User: How does this starting nanobody sit on its target, the XRE-family helix-turn-helix domain of a DNA-binding transcriptional regulator from Flavobacterium terrigena?

Target: MFTCKTNIKINIDIMSIDLQEIELYQKLIGLKVKELRVARNMSQNDLAFLCELDKQSISRIERGKTNITLKTSLILSKAFNVKIYDFYNIDVK

Nanobody: QVQLQESGGGLVQPGGSLRLSCAASGSPISKYFLGWYRQPPGKQREWVATIHPDGSTNYADSVKGRFAISRDNAKNTVYLQMNDLKPEDTAVYYCNANYRRKISWGQGTQVTVSS

The predicted pose of the binder on its target:
């Protein structure tokens, strides 16, 4: 078995990610969720109940503080009756 | 799981009224968020009105003051009274029931507002 240190450096460099871009997408998706909820005159509690999530989870999503899963995106799309892609149809500047 | 069947759609003149009914079976409607949605020709389905388990109601701005959602738990039926109908209200209207990710839809009823 070869030493791990050199491979670890190379793997870290190749696999680097832009955390600021991830945070930007999380905020834009959260704004879309809030837009859909407010347009339907739902409270965060209403949406939480319909999605079987707690209100804190809805609040974190809307503030862009969580990386939502595909499962959560699907649950939200059904609660709003929109296409799942509507959350990801985002114009990044 | 609840099954839903809409009725009461039809052709109506502008300014007219219709009452849509949504008969439910398989479960009591009293615990559900119940709603009406509509799909205008060539457009996506859009929310119209909701009635909550506690009886409170919410409406889309485009129908507020003209439409009224209600329910009769004894008949297991939800209603949409539509007044002062306009050509832009033309759509297939769908009844919806939602309880903790358990979502049911009716098959829809056509409403056409035309002179």
């Amino acid at each position: 078995m070869f030493t791990c240190k050199t491979n670890i450096k190379i793997n870290i460099d190749i696999m680097s990610i832009d955390l600021q871009e991830i945070e930007l997408y999380q905020k834009l998706i959260g704004l879309k969720v809030k837009e859909l909820r407010v347009a339907r005159n739902m409270s965060q509690n209403d949406l939480a109940f319909l999605c079987e999530l707690d209100k804190q989870s809805i609040s974190r999503i809307e503030r862009g503080k969580t990386n939502i899963t595909l499962k959560t995106s699907l649950i939200l799309s059904k609660a709003f009756n929109v296409k799942i892609y509507d959350f990801y149809n985002i114009d990044v500047k | 799981q609840v099954q839903l069947q809409e009725s009461g759609g039809g052709l109506v003149q502008p300014g007219g009224s219709l009452r849509l009914s949504c008969a439910a079976s398989g479960s009591p409607i009293s615990k559900y968020f119940l709603g009406w949605y509509r799909q205008p020709p060539g457009k996506q389905r859009e929310w119209v009105a909701t009635i909550h388990p506690d009886g409170s109601t919410n409406y889309a701005d485009s129908v507020k003051g003209r439409f009224a959602i209600s329910r009769d738990n004894a008949k297991n039926t939800v209603y949409l009274q539509m007044n002062d109908l306009k050509p832009e209200d033309t759509a297939v209207y769908y009844c919806n029931a939602n309880y903790r990710r358990k979502i049911s839809w009716g098959q829809g009823t056509q409403v056409t507002v035309s002179s």

Reply: All structures and binding effects here come from calculation, not experiment. Numbering runs sequentially along each chain, without an antibody scheme.

The nanobody's CDR3, from N98 to I103, lies against target F49 through E52, I75 and K78, with F33 of CDR1 alongside on D46, F49 and L50. In CDR2, N58 and Y59 meet the target's loop residue N41. From the framework, W47 touches target R40 and N41, while Y37 and W105 flank N81.

User: What does the mutation Y99K do in CDR3?

Reply: It is predicted to impair binding. The tyrosine rests against target F49, and the lysine mutant cannot be placed reliably. A flexible, charged chain is probably a poor substitute for a ring against this aromatic surface.

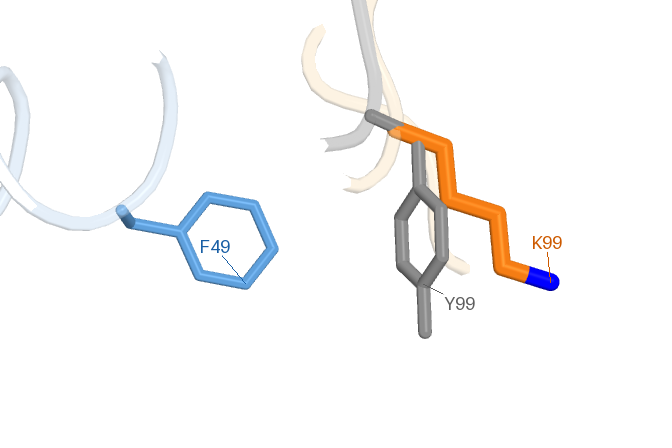
Y99K near target F49, overlaid on the earlier pose, with the old side chain gray, the new one orange and target residues blue. Each close-up shows one of several predicted models, with close polar atoms joined by dashes; the text counts only contacts that most of the models share.

User: And N58Y in CDR2 with I103T in CDR3?

Reply: The pair is predicted to be deleterious. Originally N58 touches target N41 and I103 leans on K78; the mutant's pose is uncertain. Added bulk at 58 or lost nonpolar surface at 103 could be responsible.

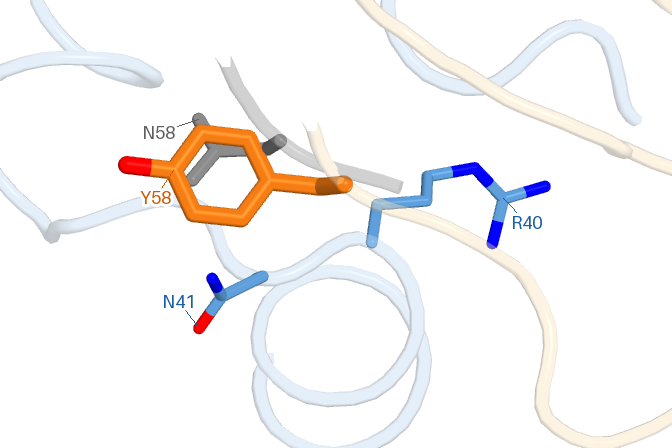
N58Y beside target R40 and N41.

User: What about N98M together with Y99K?

Reply: This mutant is less likely to bind, by the model. It replaces CDR3 neighbors that touch target L50 and F49, and has no dependable pose. Y99K is unfavorable alone, so all this shows of methionine is that it does not rescue it.

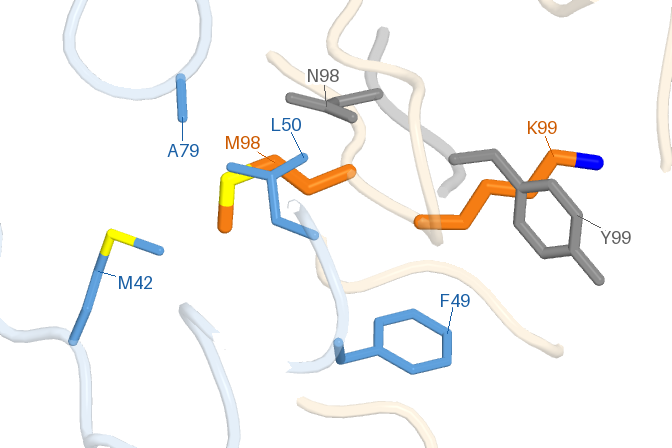
N98M and Y99K with target M42, F49, L50 and A79.

User: How does I103Q fare?

Reply: It is predicted to be neutral. Isoleucine's packing against target K78 gives way to a hydrogen bond from glutamine to that residue's backbone, apparently an even trade. The starting design remains the running best.

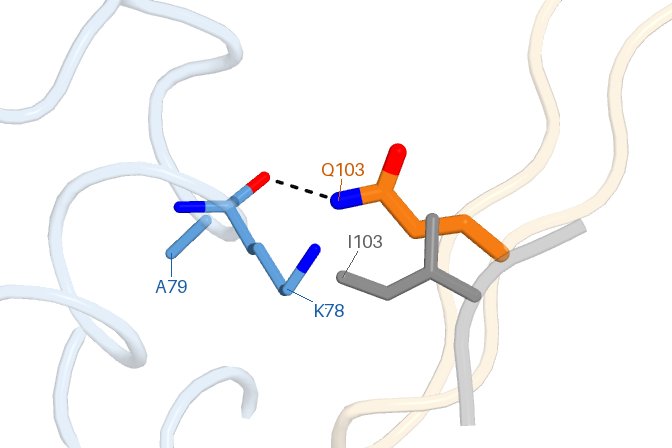
I103Q next to target K78 and A79.

User: What happens with R101K, also in CDR3?

Reply: Predicted binding is reduced, and the pose becomes uncertain. R101 pairs its backbone with that of target L50, hydrogen-bonds to the C51 backbone, packs against C51, E52 and I75, and forms a salt bridge with E52, despite the like charge of K71 nearby. Lysine keeps the charge, so arginine's reach and flat, hydrogen-bonding tip probably matter too.

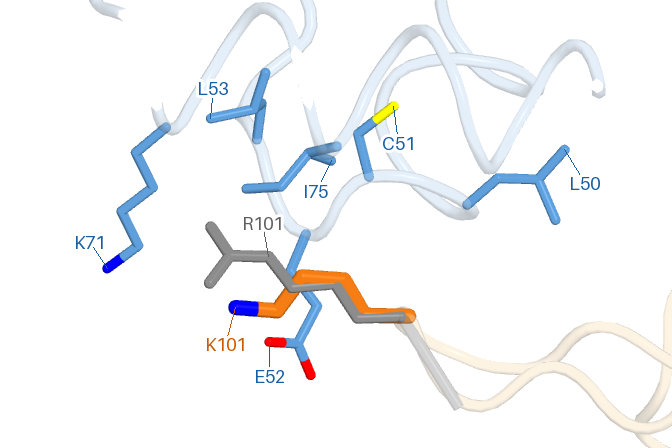
R101K among target L50, C51, E52, L53, K71 and I75.

User: And R101G?

Reply: It is predicted to be damaging, with no reliable placement. Glycine could still bond through its backbone to target L50, but it offers no side chain to E52 or I75 and may loosen the loop.

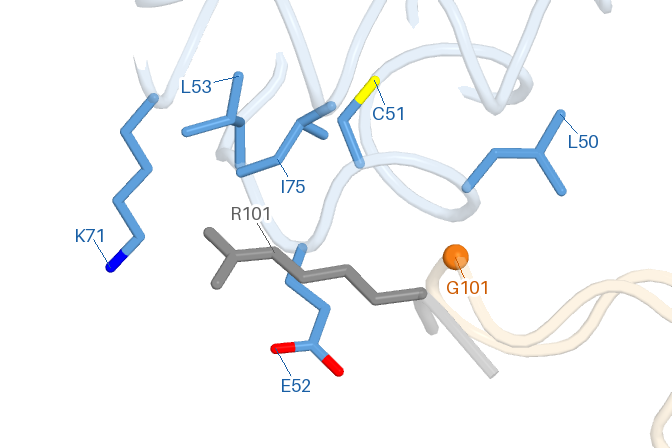
R101G among target L50, C51, E52, L53, K71 and I75.

User: What about R100N next door?

Reply: This is predicted to impair binding. R100 lies against target F49 and E52 and pairs with the latter's negative charge. Asparagine is short and uncharged, which may explain why the model finds no convincing pose.

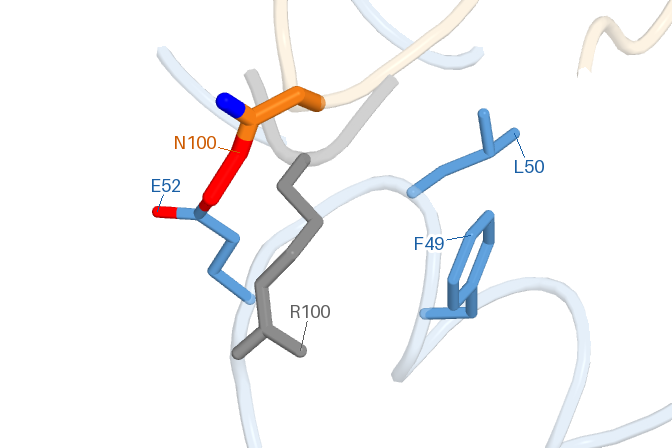
R100N near target F49, L50 and E52.

User: How do Y99N and I103V do together?

Reply: Predicted binding is reduced, and the arrangement is uncertain. Both mutations shrink side chains that lie on the target, at F49 and K78 respectively. Lost packing is plausible, though the blame cannot be divided.

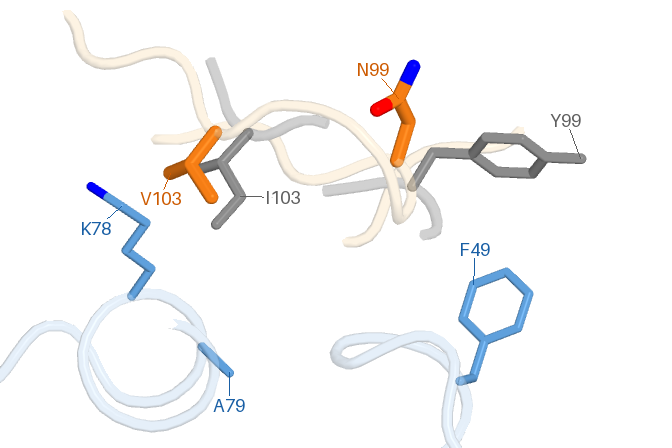
Y99N and I103V with target F49, K78 and A79.

User: What does N98Q do?

Reply: It is predicted to improve binding greatly, and becomes the running best. Asparagine touches target L50, whereas glutamine, one carbon longer, packs against A79 and hydrogen-bonds to its backbone.

Framework Q44 and R45 also gain hydrogen bonds to target Y85 and N81, while R100 and R101 lose their salt bridges to E52. The extra reach may let the whole nanobody settle a little differently.

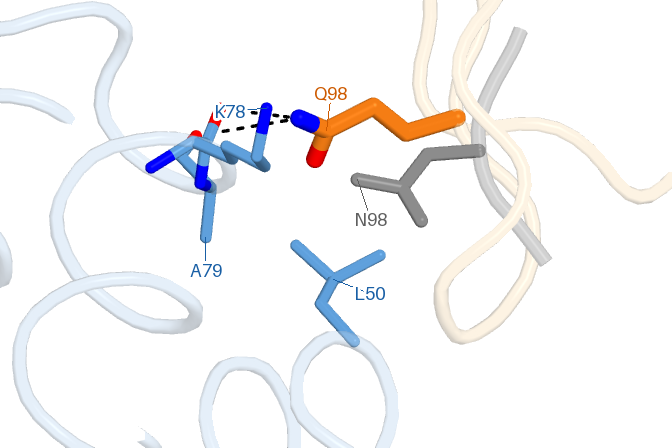
N98Q with target L50, K78 and A79.

User: Building on that, what about S56R in CDR2 with R101Y?

Reply: The combination is predicted to be strongly deleterious, with no trustworthy pose. S56 only grazes target N41, while R101 engages L50, C51, E52 and I75. Given the other replacements at 101, tyrosine is the likelier cause, but neither mutation is isolated here.

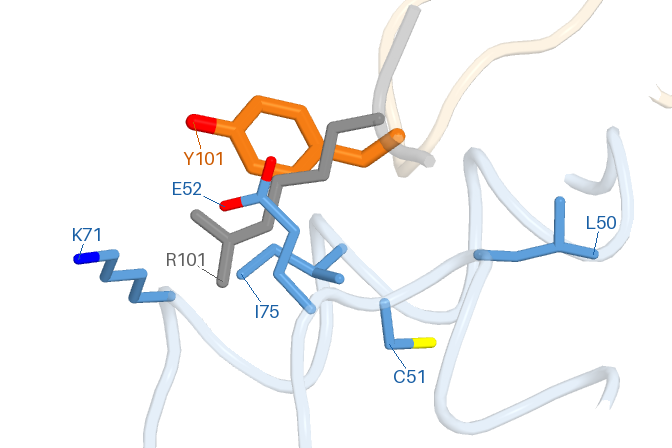
R101Y among target L50, C51, E52, K71 and I75.

User: And N58T with Y99D?

Reply: This mutant is less likely to bind, by the model. Threonine keeps asparagine's packing on target R40 and N41 but lacks the hydrogen bond that N58 now makes to the A39 backbone. Aspartate merely brushes F49 and L50, where tyrosine lay against F49. The nanobody's R101 regains its salt bridge to E52 but leaves I75. Either mutation could account for the decline.

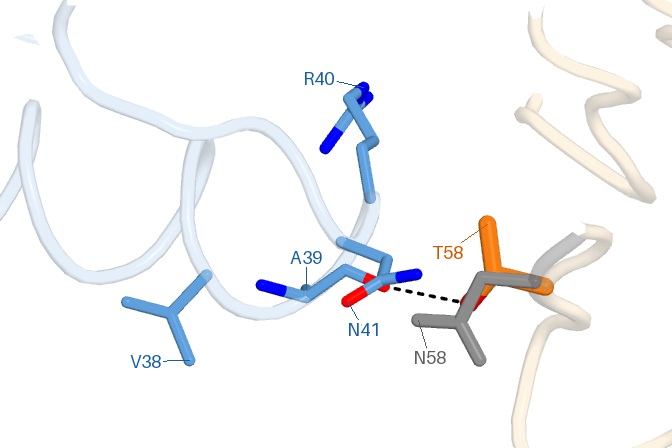
N58T beside target V38, A39, R40 and N41.

User: What about N58L alone?

Reply: It is predicted to be severely damaging, and the pose is uncertain. Leucine is close to asparagine in size but cannot hydrogen-bond to the target's A39 backbone. This suggests that the spot beside R40 and N41 needs polarity as well as fit.

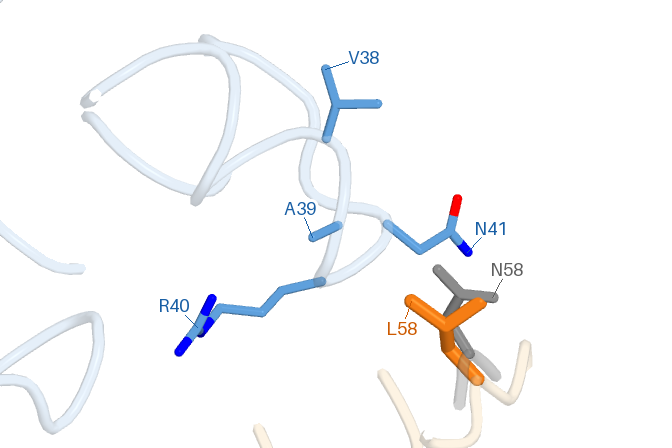
N58L beside target V38, A39, R40 and N41.

User: How does F33L in CDR1 fare with S56R?

Reply: The pair is predicted to be beneficial, and both mutations join the running best. Leucine keeps only L50 of phenylalanine's target partners, giving up D46 and F49. Arginine reaches much farther than serine, packing on N41, hydrogen-bonding to its backbone and forming a salt bridge with D46.

Elsewhere, the nanobody's T57 gains a backbone hydrogen bond to N41, N58 shifts its packing from N41 to A39, and R100 recovers its salt bridge to E52. The contacts point toward R56, but this mutant cannot separate the two mutations.

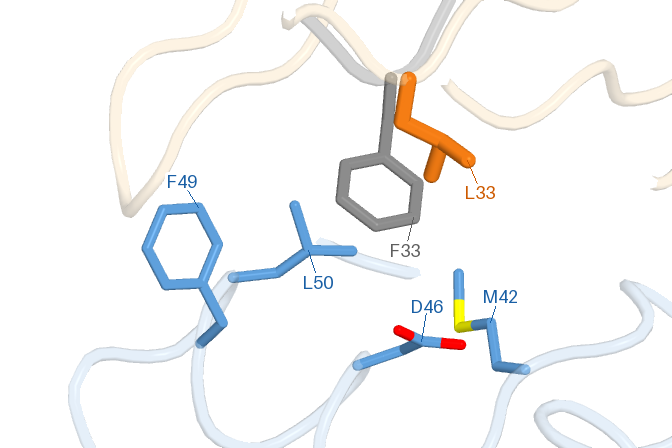
F33L with target M42, D46, F49 and L50.

User: What does R100K do now?

Reply: Predicted binding is essentially unchanged, so the running best keeps arginine. Lysine still lies against target F49 and E52, without the salt bridge, and the nanobody's N58 picks up contact with R40. A long, positive side chain seems sufficient.

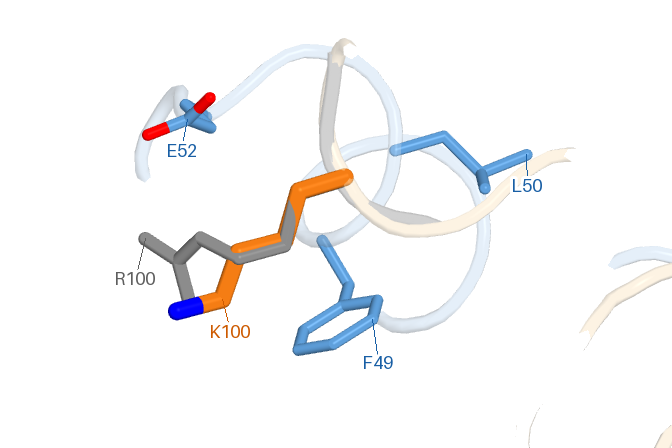
R100K near target F49, L50 and E52.

User: And R100V?

Reply: It is predicted to impair binding sharply, leaving no credible pose. Valine is short, branched and uncharged, so it probably can neither span target F49 and E52 nor complement the glutamate.

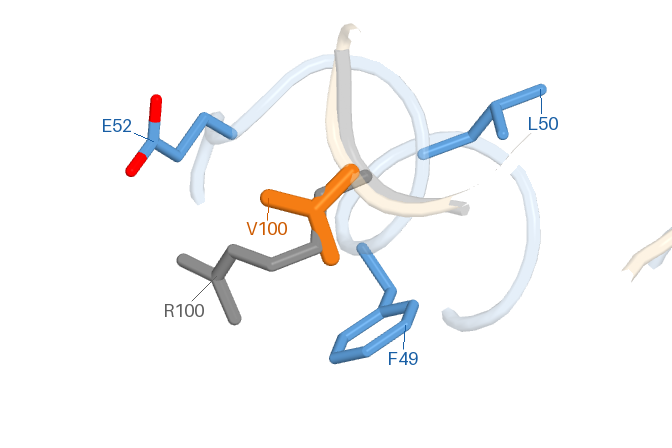
R100V near target F49, L50 and E52.

User: What about T57Y in CDR2?

Reply: It is predicted to be advantageous, and is carried into the running best. Threonine and tyrosine make the same backbone hydrogen bond to target N41, so the contacts do not explain the gain.

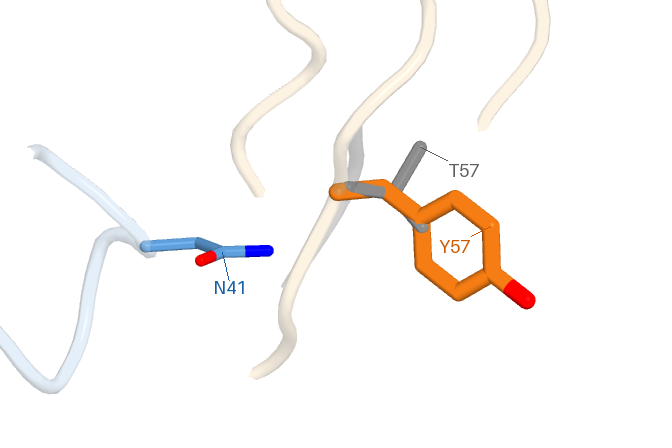
T57Y next to target N41.

User: How does R100Y do on that background?

Reply: Predicted binding is reduced. Tyrosine keeps the packing on target F49 and E52, but an ordinary hydrogen bond to E52 replaces the salt bridge. The nanobody's R101 is no longer close to the like-charged K71, which evidently does not compensate. Since lysine is tolerated and tyrosine is not, positive charge near E52 seems to help even without a direct bridge.

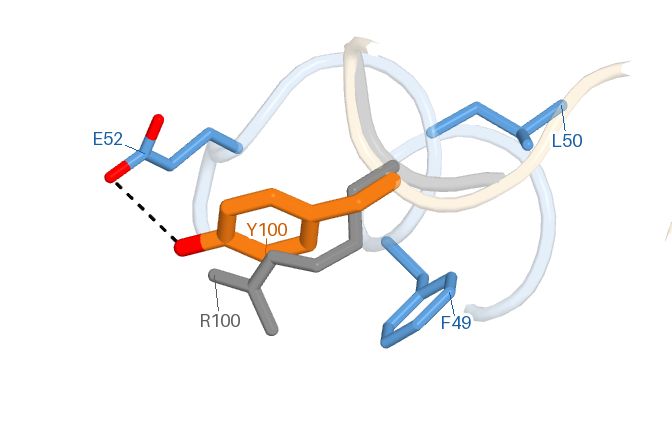
R100Y near target F49, L50 and E52.

User: And L33F with R100K?

Reply: Together they are predicted to be tolerated, without displacing the running best. Leucine by now only skims target M42 and L50, and phenylalanine restores packing on D46, F49 and L50. Lysine again keeps the contacts with F49 and E52 but not the salt bridge, and the nanobody's Q98 gains packing on A79.

As R100K alone is neutral in a similar design, either residue seems acceptable at 33. That indirectly supports S56R as the source of the earlier gain.

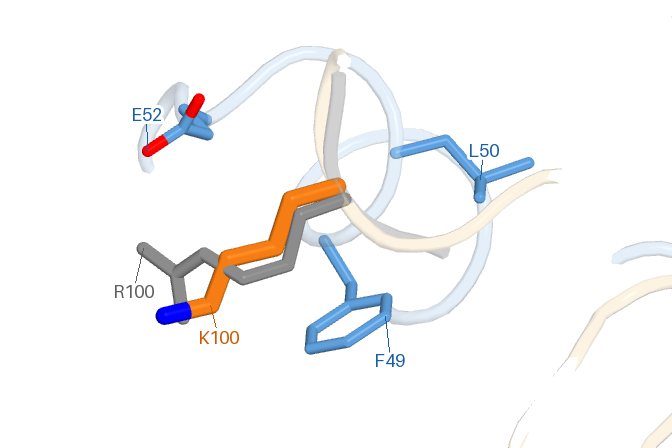
R100K near target F49, L50 and E52 in the double mutant.

User: What about H52N in CDR2 with Q98M?

Reply: This mutant is far less likely to bind, by the model. Histidine hydrogen-bonds to the backbones of target R40 and N41 and packs on N41 and M42; asparagine keeps only the bond to N41. Methionine touches L50 and A79 but loses glutamine's bond to the A79 backbone.

Although the nanobody's L33 gains packing on M42, R56 loses its packing on N41 and R101 lets go of C51. Both ends of the interface appear to suffer, and neither mutation can be singled out.

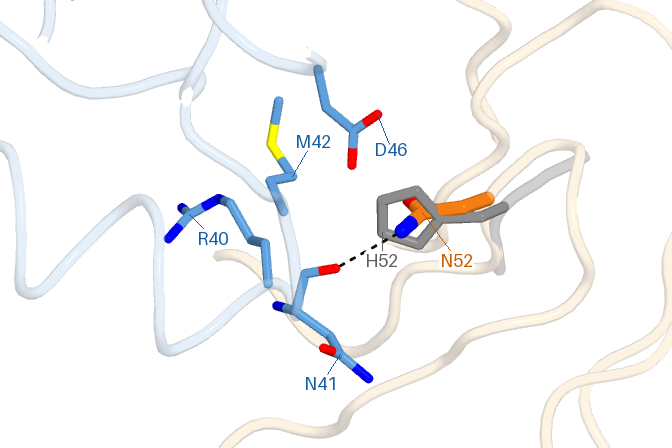
H52N with target R40, N41, M42 and D46.

User: Which design comes out best overall?

Reply: The one carrying F33L, S56R, T57Y and N98Q. Its predicted binding is greatly improved over the start, and its interface is modelled with confidence.

Final sequence: QVQLQESGGGLVQPGGSLRLSCAASGSPISKYLLGWYRQPPGKQREWVATIHPDGRYNYADSVKGRFAISRDNAKNTVYLQMNDLKPEDTAVYYCNAQYRRKISWGQGTQVTVSS

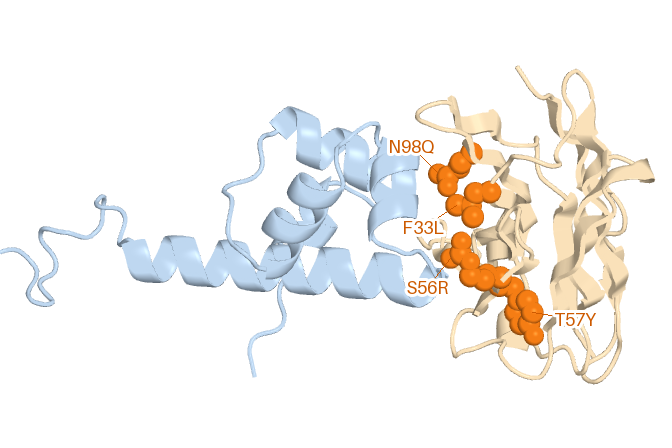
The whole final complex, with the target pale blue, the nanobody pale orange and side chains that differ from the start as orange spheres.

User: So what does this target want from a binder?

Reply: The predictions favor polar side chains that reach the target's exposed backbone. In CDR3, these are glutamine at 98 for A79 and arginine at 101 for C51, the latter also engaging E52 and I75. Position 100 suits arginine or lysine across F49 and E52. Tyrosine at 99 covers F49, and every mutant replacing it fares worse.

In CDR2, the favored set is H52, R56 and N58, which bond to the target backbone from A39 to N41, with R56 also pairing with D46. The evidence for 52 and 56 comes only from double mutants, and tyrosine helps at 57 for unclear reasons. Framework Y37, Q44, R45, W47 and W105 complete the modelled interface, though none is varied here. There is latitude for leucine or phenylalanine at 33, and isoleucine or glutamine at 103.

The predictions argue against replacing R101, even with lysine, against uncharged residues at 100, and against lysine at 99 or leucine at 58. Overall, they favor keeping hydrogen bonds to the target's backbone over trading them for nonpolar packing.